# Side-chain swaps in an antibody Fv modelled against RNA polymerase delta factor

A histidine, set in a helical stretch between charged and polar neighbors, marks the site studied here on the bacterial RNA polymerase delta factor. The binder is an antibody Fv. All structures and binding effects below are computed, and none of the designs has been made or assayed.

Target sequence (possibly a single domain): MKYLLFINFNSGLMHNRGYKTLRDVIESIKQLIDDEGLNVKKEKLLNICELKKHLNSQDDYFGQLSNGTWFHIQPQDVFKVIK

Starting Fv: VH: EVQLVESGGGLVQPGGSLRLSCAASGFTISDAIIHWVRQSPGKGLEWVARIGPYSGRTRYADSVKGRFTISADTSKNTAYLQMNSLRAEDTAIYYCSRRPIPGGTYMDYWGQGTLVTVSS VL: DIQMTQSPILLSASVGDRVTITCRASQDAGYFVAWYQQRTNGSPRLLIYSTDDLESGVPSRFSGSRSGTDFTLTISSLQPEDIADYYCQQNFLLPITFGAGTKVEIK

Structure prediction before any mutation:
């Protein structure tokens, strides 16, 4: 696994999952947007190229969906810190 | 309730050292990204350094690499900026600011600033 | 590095005017642009984050927008308390960079 995706749902439930590719991470977030009935155009998602550039520079990415759900993408070497 | 309070600024000669403190309240400092940003009349706002959450990974502006060290003490809920080999161009008001987690890529709270003057 | 070219440097307008401040990023900055207000002797105060999201407690006369690499802060009806310096900031790529600032005055 090269990426960890943390999701904190607006209900307070937390979920994390490892992925091999950024494409799979993005598709998982898009599925969440669809399942929650959110407007994709309003969610300000980065494309794969932009997200890779951001992660390489900033180490991680935090996003928030319009319903208050937030997500956190960490490359595997960053998430080794346990909280 | 979130507050950041800088201290430790003052007058120092070129080549000298100072340590700035950023005391945080209303949140746990290890759960956020803390930045130091400085402001001078000639250069405006200039990012200096950041310390990340959890493992405390650090990043620096090229102008301060090797001279400045950002750190944090979670037991005191305080971040620090150790400034060595100070130069006249380091003269500025130094702010600490917070990037929240969870949250965007913005600085939602800033301290009041502390003045550092580097002059012979 | 991403340079943020802010214009104008000085803006003089009357109370009630619609004013706009522009920042151009030298390369793609995504949505990662924020706008700050700084009053005399004050610290920067977040107004707009993520291009167009209004920070809590900020009046609705402030808004943000994006066209490609051009980012705009708009004050729909300028008020006397809006006299301040305004800065854009990108945090898409390190180093974080700020615009040079816009001083807003009332005529």
């Amino acid at each position: 696994m090269k990426y960890l995706l943390f999701i904190n749902f607006n209900s307070g439930l937390m979920h994390n999952r490892g992925y091999k590719t950024l494409r799979d991470v993005i598709e998982s977030i898009k599925q969440l947007i669809d399942d929650e009935g959110l407007n994709v155009k309003k969610e300000k998602l980065l494309n794969i190229c932009e997200l890779k550039k951001h992660l390489n520079s900033q180490d991680d990415y935090f996003g928030q969906l319009s319903n208050g759900t937030w997500f956190h993408i960490q490359p595997q070497d960053v998430f080794k810190v346990i909280k | 309730e979130v507050q950041l309070v800088e201290s430790g600024g003052g007058l120092v000669q070129p080549g000298g050292s100072l340590r700035l403190s950023c005391a945080a309240s209303g949140f746990t400092i290890s759960d956020a990204i803390i930045h130091w940003v400085r402001q001078s009349p000639g250069k405006g706002l200039e990012w200096v350094a950041r310390i990340g959450p959890y493992s405390g990974r650090t990043r620096y502006a090229d102008s301060v690499k090797g001279r400045f060290t950002i750190s944090a003490d979670t037991s005191k809920n305080t971040a620090y900026l150790q400034m060595n080999s100070l130069r006249a161009e380091d003269t500025a008001i130094y702010y600490c600011s917070r990037r929240p987690i969870p949250g965007g890529t913005y600085m939602d709270y800033w301290g009041q600033g502390t003045l550092v003057t580097v002059s012979s | 590095d991403i340079q943020m070219t802010q214009s104008p440097i000085l803006l003089s307008a009357s109370v009630g005017d619609r004013v706009t401040i522009t920042c151009r990023a030298s390369q793609d900055a995504g949505y990662f642009v924020a706008w700050y207000q700084q009053r005399t002797n004050g610290s920067p105060r977040l107004l707009i984050y993520s291009t167009d999201d209004l920070e809590s407690g900020v009046p609705s006369r402030f808004s943000g927008s994006r066209s490609g690499t051009d980012f705009t802060l708009t004050i729909s009806s300028l008020q006397p308390e809006d006299i301040a310096d305004y800065y854009c900031q990108q945090n898409f790529l390190l180093p974080i960079t700020f615009g040079a600032g816009t001083k807003v005055e009332i005529k």

Binder residues carry H: for the heavy chain or L: for the light chain, and unprefixed residues belong to the target. Numbering is sequential along each chain and follows no antibody scheme.

The histidine, H54, initially meets L:F32 and L:F92. Heavy-chain arginines pair with D59, light-chain aspartates pair with K44, and CDR-H3 reaches F62 and W70. Each candidate is compared with the parent, the best design up to that point.

## 1. H:G103D, L:F92L, L:L93F

These three swaps are strongly disfavored by the calculation. In the parent, H:G103 grazes F62, L:F92 lies against E50 and H54, and L:L93 rests on K53 and S57. The candidate cannot be placed reliably, so its contacts are unknown. A charge beside the F62 ring or a reshaped CDR-L3 could be responsible.

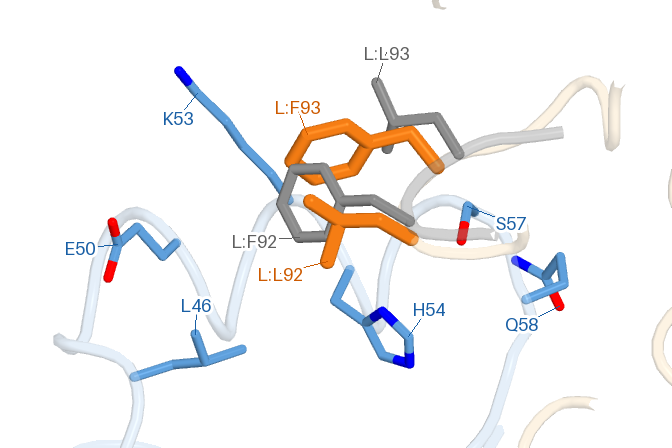
L:F92L and L:L93F near E50, K53, H54 and S57, with old side chains gray, new ones orange and target residues blue. In every panel, a dashed line is a polar contact in that particular model; the text follows the consensus of the predictions, so the two can differ.

## 2. H:G103V, L:L93Q

With H:G103V and L:L93Q, the modelled interface deteriorates sharply. Valine restricts a flexible loop position beside F62, while glutamine puts a polar amide where leucine covers K53 and S57. Either might be costly, but no dependable pose emerges to distinguish them.

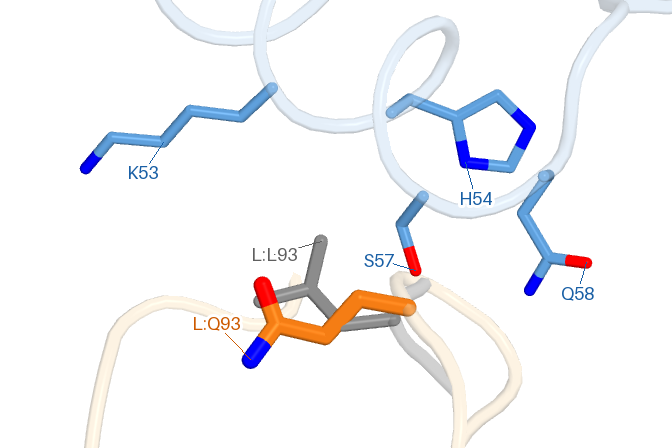
L:L93Q overlaid on the parent's pose, with K53, H54, S57 and Q58.

## 3. H:R99Q, L:L93Q

The pair H:R99Q and L:L93Q is predicted to bind much worse. H:R99 only brushes Q58, D60 and F62 in the parent, and the candidate's placement is uncertain. Suspicion falls on L:L93Q, shared with the previous candidate, although it is not tried alone.

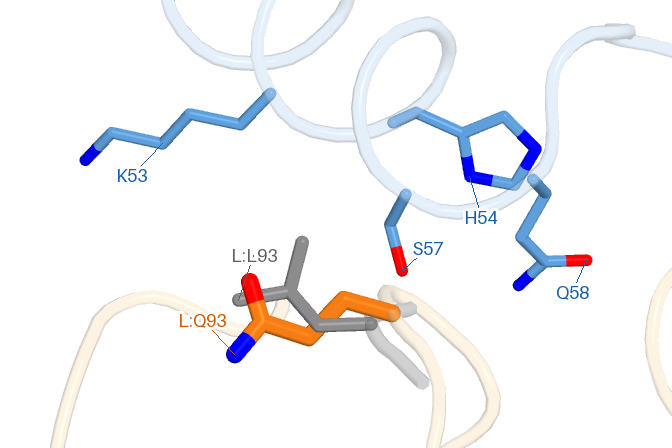
L:L93Q beside K53, H54, S57 and Q58.

## 4. H:S55T, H:I101A

Combining H:S55T with H:I101A is predicted to be deleterious. H:S55 has no persistent target contact, whereas H:I101 sits against F62. Shortening it to alanine plausibly removes useful hydrophobic cover from that ring, but the model settles on no pose that could confirm this.

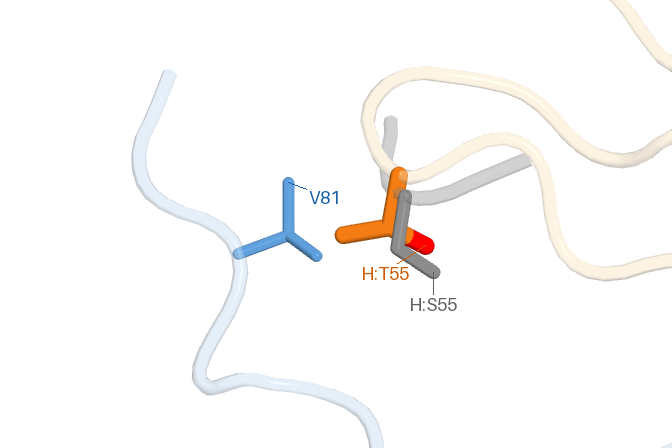
H:S55T superimposed on the parent's pose, near V81.

## 5. H:S55N, H:R57K, L:I96L

H:S55N, H:R57K and L:I96L are together favored by the calculation. Lysine keeps the arginine's packing and salt bridge with D59, so either cation appears to serve. H:N55, like the serine, makes no lasting contact, and L:L96 comes just within reach of Q58. Meanwhile Q58 loses its packing with H:R50 and a hydrogen bond from L:N91, so the contacts do not explain the gain. All three swaps are carried forward.

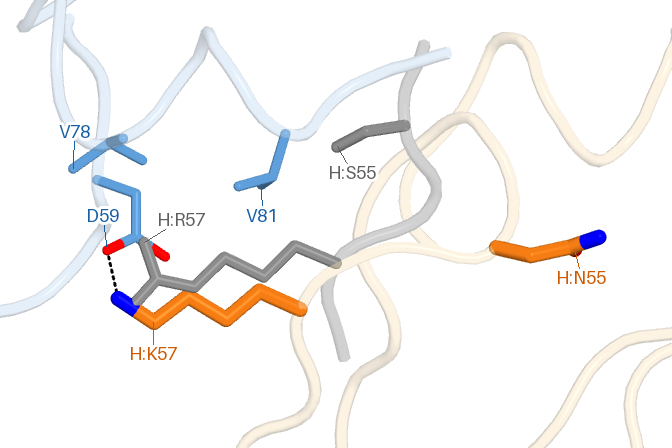
H:R57K and H:S55N with D59, V78 and V81.

## 6. H:G104L, L:L94P

The calculation heavily disfavors H:G104L with L:L94P. In the parent, the L:L94 backbone hydrogen-bonds to S57 and the residue lies against Q58. Proline lacks a backbone NH and may disrupt this arrangement, while leucine could crowd the spot where H:G104 skims F62. Both explanations are tentative because the pose is unresolved.

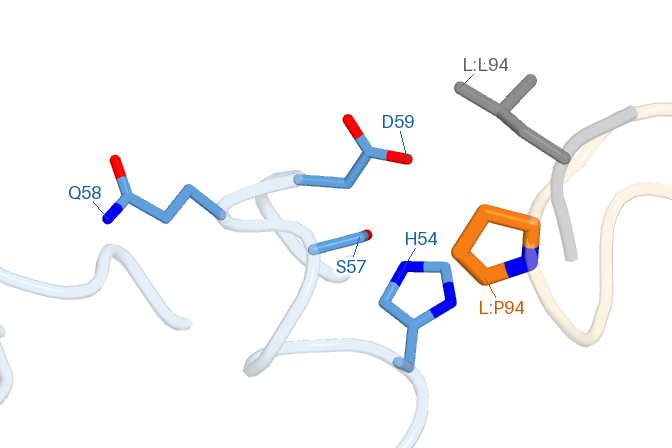
L:L94P among H54, S57, Q58 and D59.

## 7. L:Y31I, L:F32H

After L:Y31I and L:F32H, the Fv is predicted to bind worse. L:I31 contacts K42 and E43 instead of K44. L:H32 keeps Y61 and hydrogen-bonds to E43, but gives up the phenylalanine's contacts with L46 and H54. L:F92 also leaves E50. New polar contact seems a poor substitute for aromatic coverage of this partly hydrophobic patch.

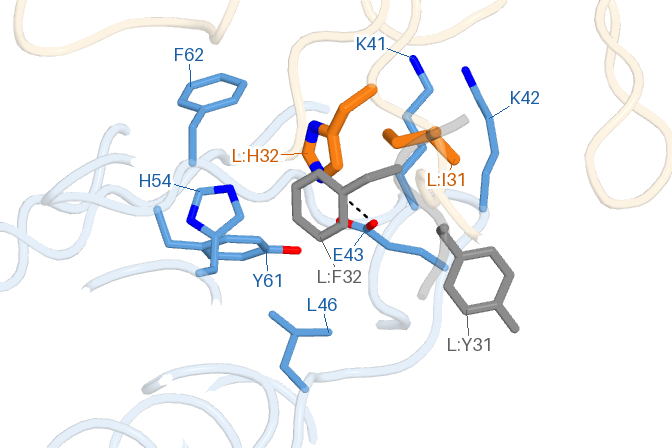
L:F32H and L:Y31I with K42, E43, L46, H54 and Y61.

## 8. L:S50R, L:F92V

The modelled interface deteriorates with L:S50R and L:F92V. The arginine reaches F62, but loses the backbone hydrogen bond to K44 and brings positive charge close to K42. The valine keeps the backbone bond to H54 without the ring's packing against E50 and H54. Repulsion and lost surface probably outweigh the additions, which include a restored bond between L:N91 and Q58.

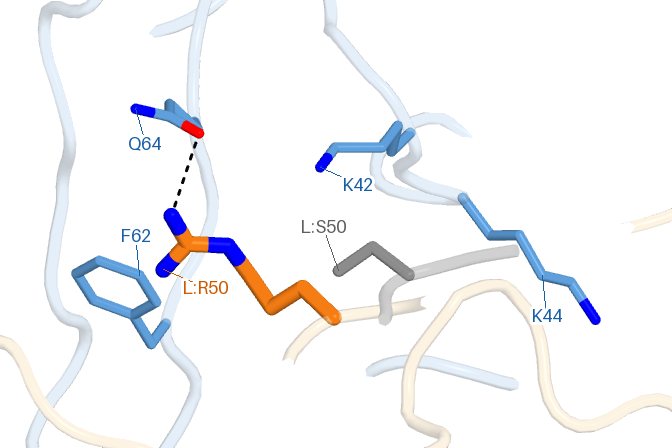
L:S50R near K42, K44, F62 and Q64.

## 9. H:T105Y, L:G30A

A large benefit is predicted for H:T105Y with L:G30A. Where threonine merely grazes H54, tyrosine lies against H54 and Y61 and hydrogen-bonds to H54 and the F62 backbone. L:A30 lightly touches L46 and E50, and its neighbors engage further: L:D28 meets E50, while L:Y31 reaches L46 and hydrogen-bonds to Y61. The ring may fill a gap and the alanine may steady CDR-L1, but their contributions are not separated. Both enter the parent.

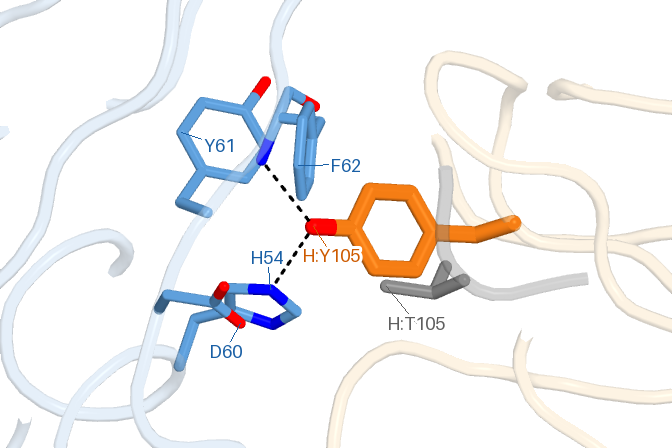
H:T105Y with H54, D60, Y61 and F62.

## 10. L:D28G, L:L93F

L:D28G plus L:L93F is predicted to bind far worse. Glycine removes an unfavorable charge near E50, but also the contact with it. Phenylalanine retains K53 and S57 and adds H54. Elsewhere, CDR-H2 gains contacts with V78 and N56, while H:I101 leaves F62 and L:Y31 leaves K44 and L46. A local gain may thus come at the expense of the wider fit.

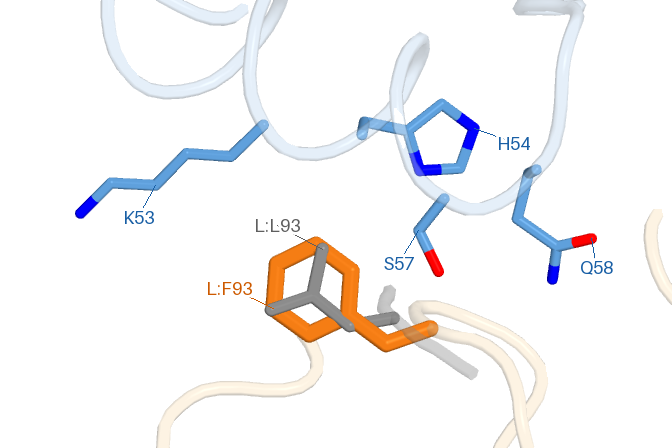
L:L93F against K53, H54, S57 and Q58.

## 11. L:D28H, L:A30H

Introducing L:D28H and L:A30H is strongly disfavored by the calculation. L:H28 loses contact with E50, whereas L:H30 lies against L46 and E50 and hydrogen-bonds to the latter. L:F92 gains K53, but L:Y31 loses L46. The larger residue at L:30 may displace its neighbor, although the contacts scarcely account for so large a penalty.

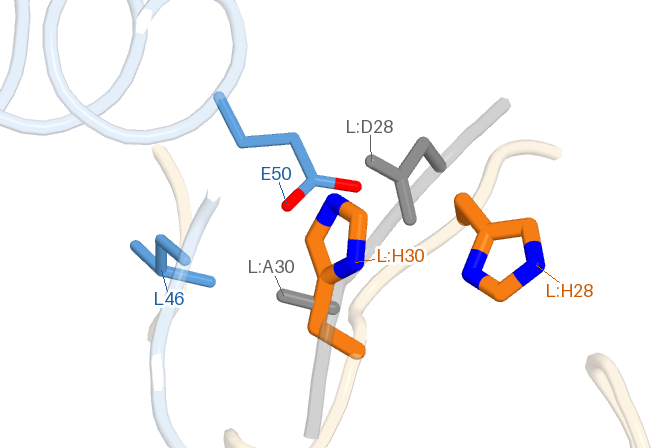
L:A30H and L:D28H beside L46 and E50.

## 12. H:R99L, H:Y105T

Together, H:R99L and H:Y105T are predicted to be roughly neutral. Neither new residue holds a target contact, so the tyrosine's hydrogen bonds and packing disappear. H:R50 regains packing with Q58 and L:Y31 reaches L45, while H:Y54 leaves F79. Either these changes and the leucine compensate, or the tyrosine contributes less than its contacts suggest, which would point toward L:G30A in candidate 9. The parent is retained.

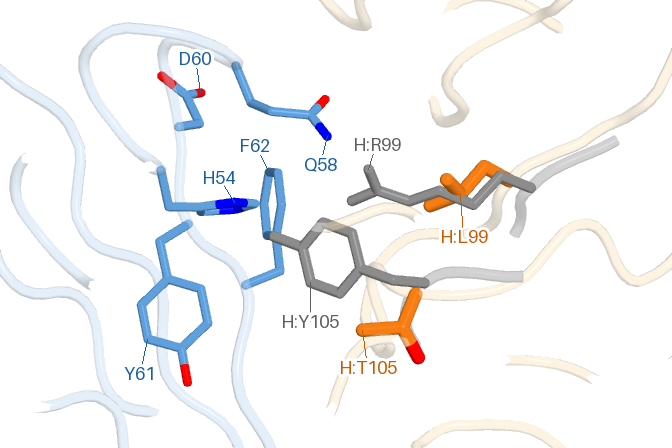
H:Y105T and H:R99L with H54, Q58, D60, Y61 and F62.

## 13. H:Y54F, H:Y105W

The modelled interface is essentially unchanged in quality by H:Y54F and H:Y105W. H:F54 keeps H72 and F79 and adds F62 and I82. Tryptophan extends to Q58 and D60 and keeps the bond to the F62 backbone, but not that to H54. L:F92 loses its backbone bonds to H54 and Q58. Extra packing appears to offset lost hydrogen bonding, and neither swap is kept.

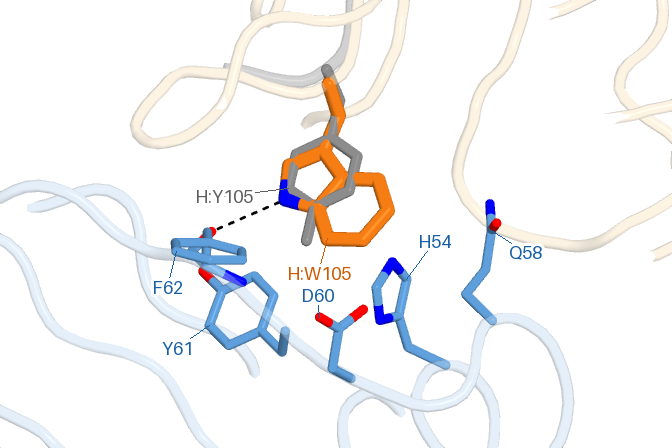
H:Y105W among H54, Q58, D60, Y61 and F62.

## 14. L:V33L, L:T51I

With L:V33L and L:T51I, the Fv is predicted to bind better. Neither position contacts the target consistently, before or after. However, L:Y31 gains packing against L45 and Y61, suggesting that the larger hydrophobic side chains act indirectly by supporting CDR-L1. Both swaps are carried forward.

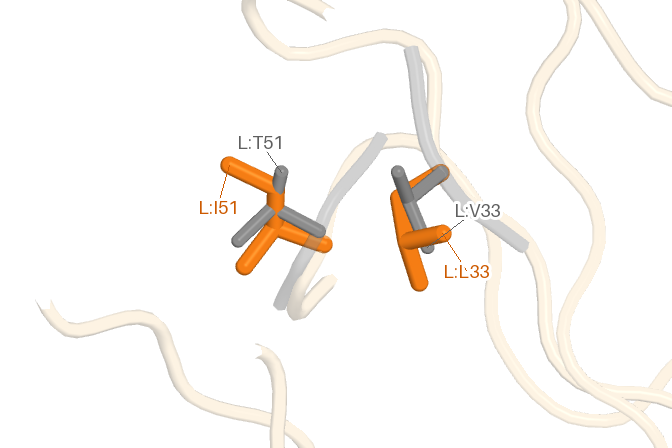
L:V33L and L:T51I, with no target residue near enough to be drawn.

## 15. H:Y105F, L:Y31V, L:L94T

The combination of H:Y105F, L:Y31V and L:L94T is predicted to be highly deleterious. H:F105 packs broadly but loses the tyrosine's hydrogen bonds. L:V31 abandons K44, L45, L46 and Y61 for K42 and E43, much as isoleucine does in candidate 7. L:T94 adds a bond to S57 but leaves Q58. The pose shifts, separating H:I101 from F62 and H:Y54 from H72. Since candidates 12 and 13 tolerate replacing H:Y105, loss of L:Y31 is a likelier cause, though it is not isolated.

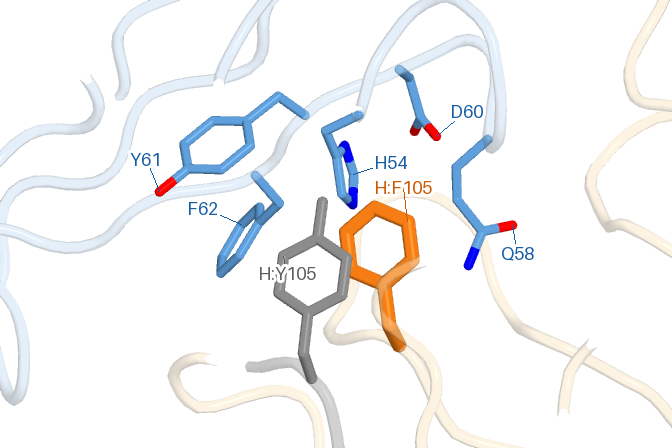
H:Y105F with H54, Q58, D60, Y61 and F62.

## 16. H:Y54W, H:N55Y

Swapping in H:Y54W and H:N55Y leaves predicted binding about level. The parent's H:Y54 hydrogen-bonds to D60 and H72 and lies against F62, H72 and F79, whereas tryptophan retains only F62. H:Y55, like the asparagine, stays unengaged. The lost contacts carry no evident cost, suggesting a tolerant edge of the interface. The parent stands.

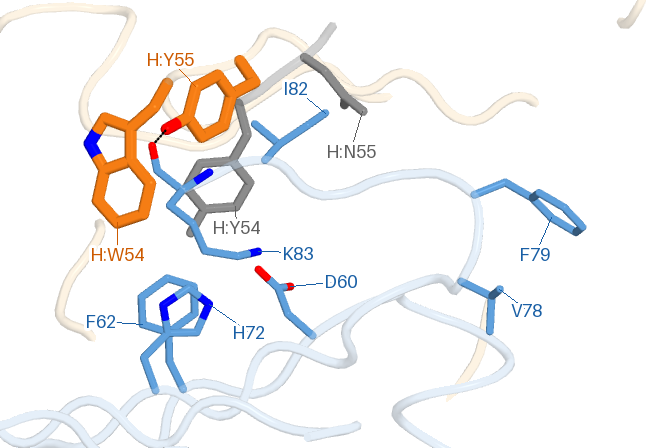
H:Y54W and H:N55Y near D60, F62, H72, V78 and F79.

## 17. L:D28Y, L:L93Y

The modelled interface deteriorates markedly with L:D28Y and L:L93Y. Locally the swaps look reasonable: L:Y28 replaces the charge clash with a hydrogen bond to E50, and L:Y93 still covers K53 and S57. However, L:Y31 loses packing with L45 and Y61, and H:P102 leaves F62. As in candidate 10, the cost may lie in disturbing contacts farther away.

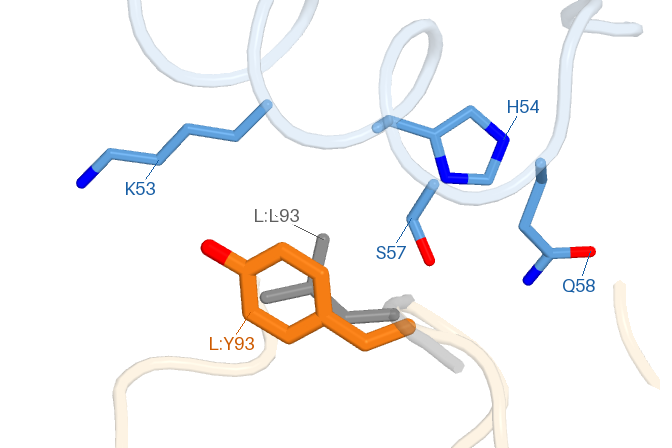
L:L93Y beside K53, H54, S57 and Q58.

## Final design

Candidate 14 is the best overall, with a confidently modelled interface and much better predicted binding than the starting Fv. It carries H:S55N, H:R57K, H:T105Y, L:G30A, L:V33L, L:T51I and L:I96L.

Final Fv: VH: EVQLVESGGGLVQPGGSLRLSCAASGFTISDAIIHWVRQSPGKGLEWVARIGPYNGKTRYADSVKGRFTISADTSKNTAYLQMNSLRAEDTAIYYCSRRPIPGGYYMDYWGQGTLVTVSS VL: DIQMTQSPILLSASVGDRVTITCRASQDAAYFLAWYQQRTNGSPRLLIYSIDDLESGVPSRFSGSRSGTDFTLTISSLQPEDIADYYCQQNFLLPLTFGAGTKVEIK

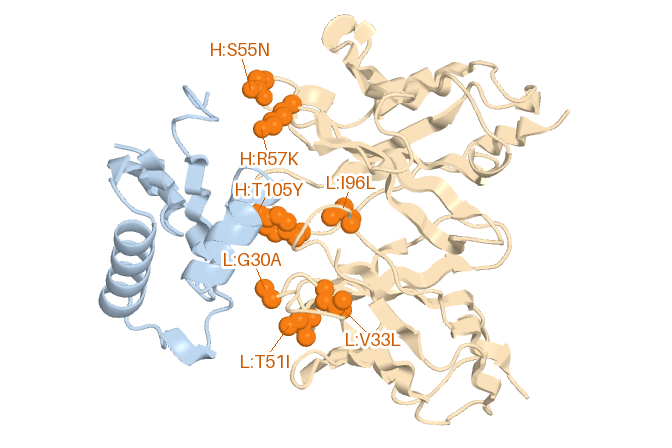
The final complex, with the target pale blue, the binder pale orange and side chains that differ from the start as orange spheres.

## What the predictions favor at this site

The predictions favor aromatic coverage of L46, H54 and Y61 by L:Y31, L:F32 and L:F92, with a small residue at L:30 and hydrophobic support at L:33 and L:51. The adjoining helical surface is met by leucines at L:93 and L:94 and by hydrogen bonds from the CDR-L3 backbone to H54, S57 and Q58. H:I101 and H:P102 supply nonpolar cover for F62 and W70. Tyrosines at H:54 and H:105 make extensive contacts, yet both can be replaced in some combinations without predicted loss.

The favored designs match charges at either side of this patch: H:R50, H:K57 and H:R59 face D59, while L:D52 and L:D53 face K44.

The calculations caution against shrinking the light-chain aromatics, placing arginine at L:50 or proline at L:94, shortening H:I101, and replacing the glycines at H:103 and H:104. Every candidate that alters L:L93 or L:D28 is strongly disfavored, even though the aspartate sits beside the like-charged E50. Because all swaps come in combination, these preferences remain inferences. They point toward preserving the fit of the whole interface, particularly around L:Y31, over adding any one local contact.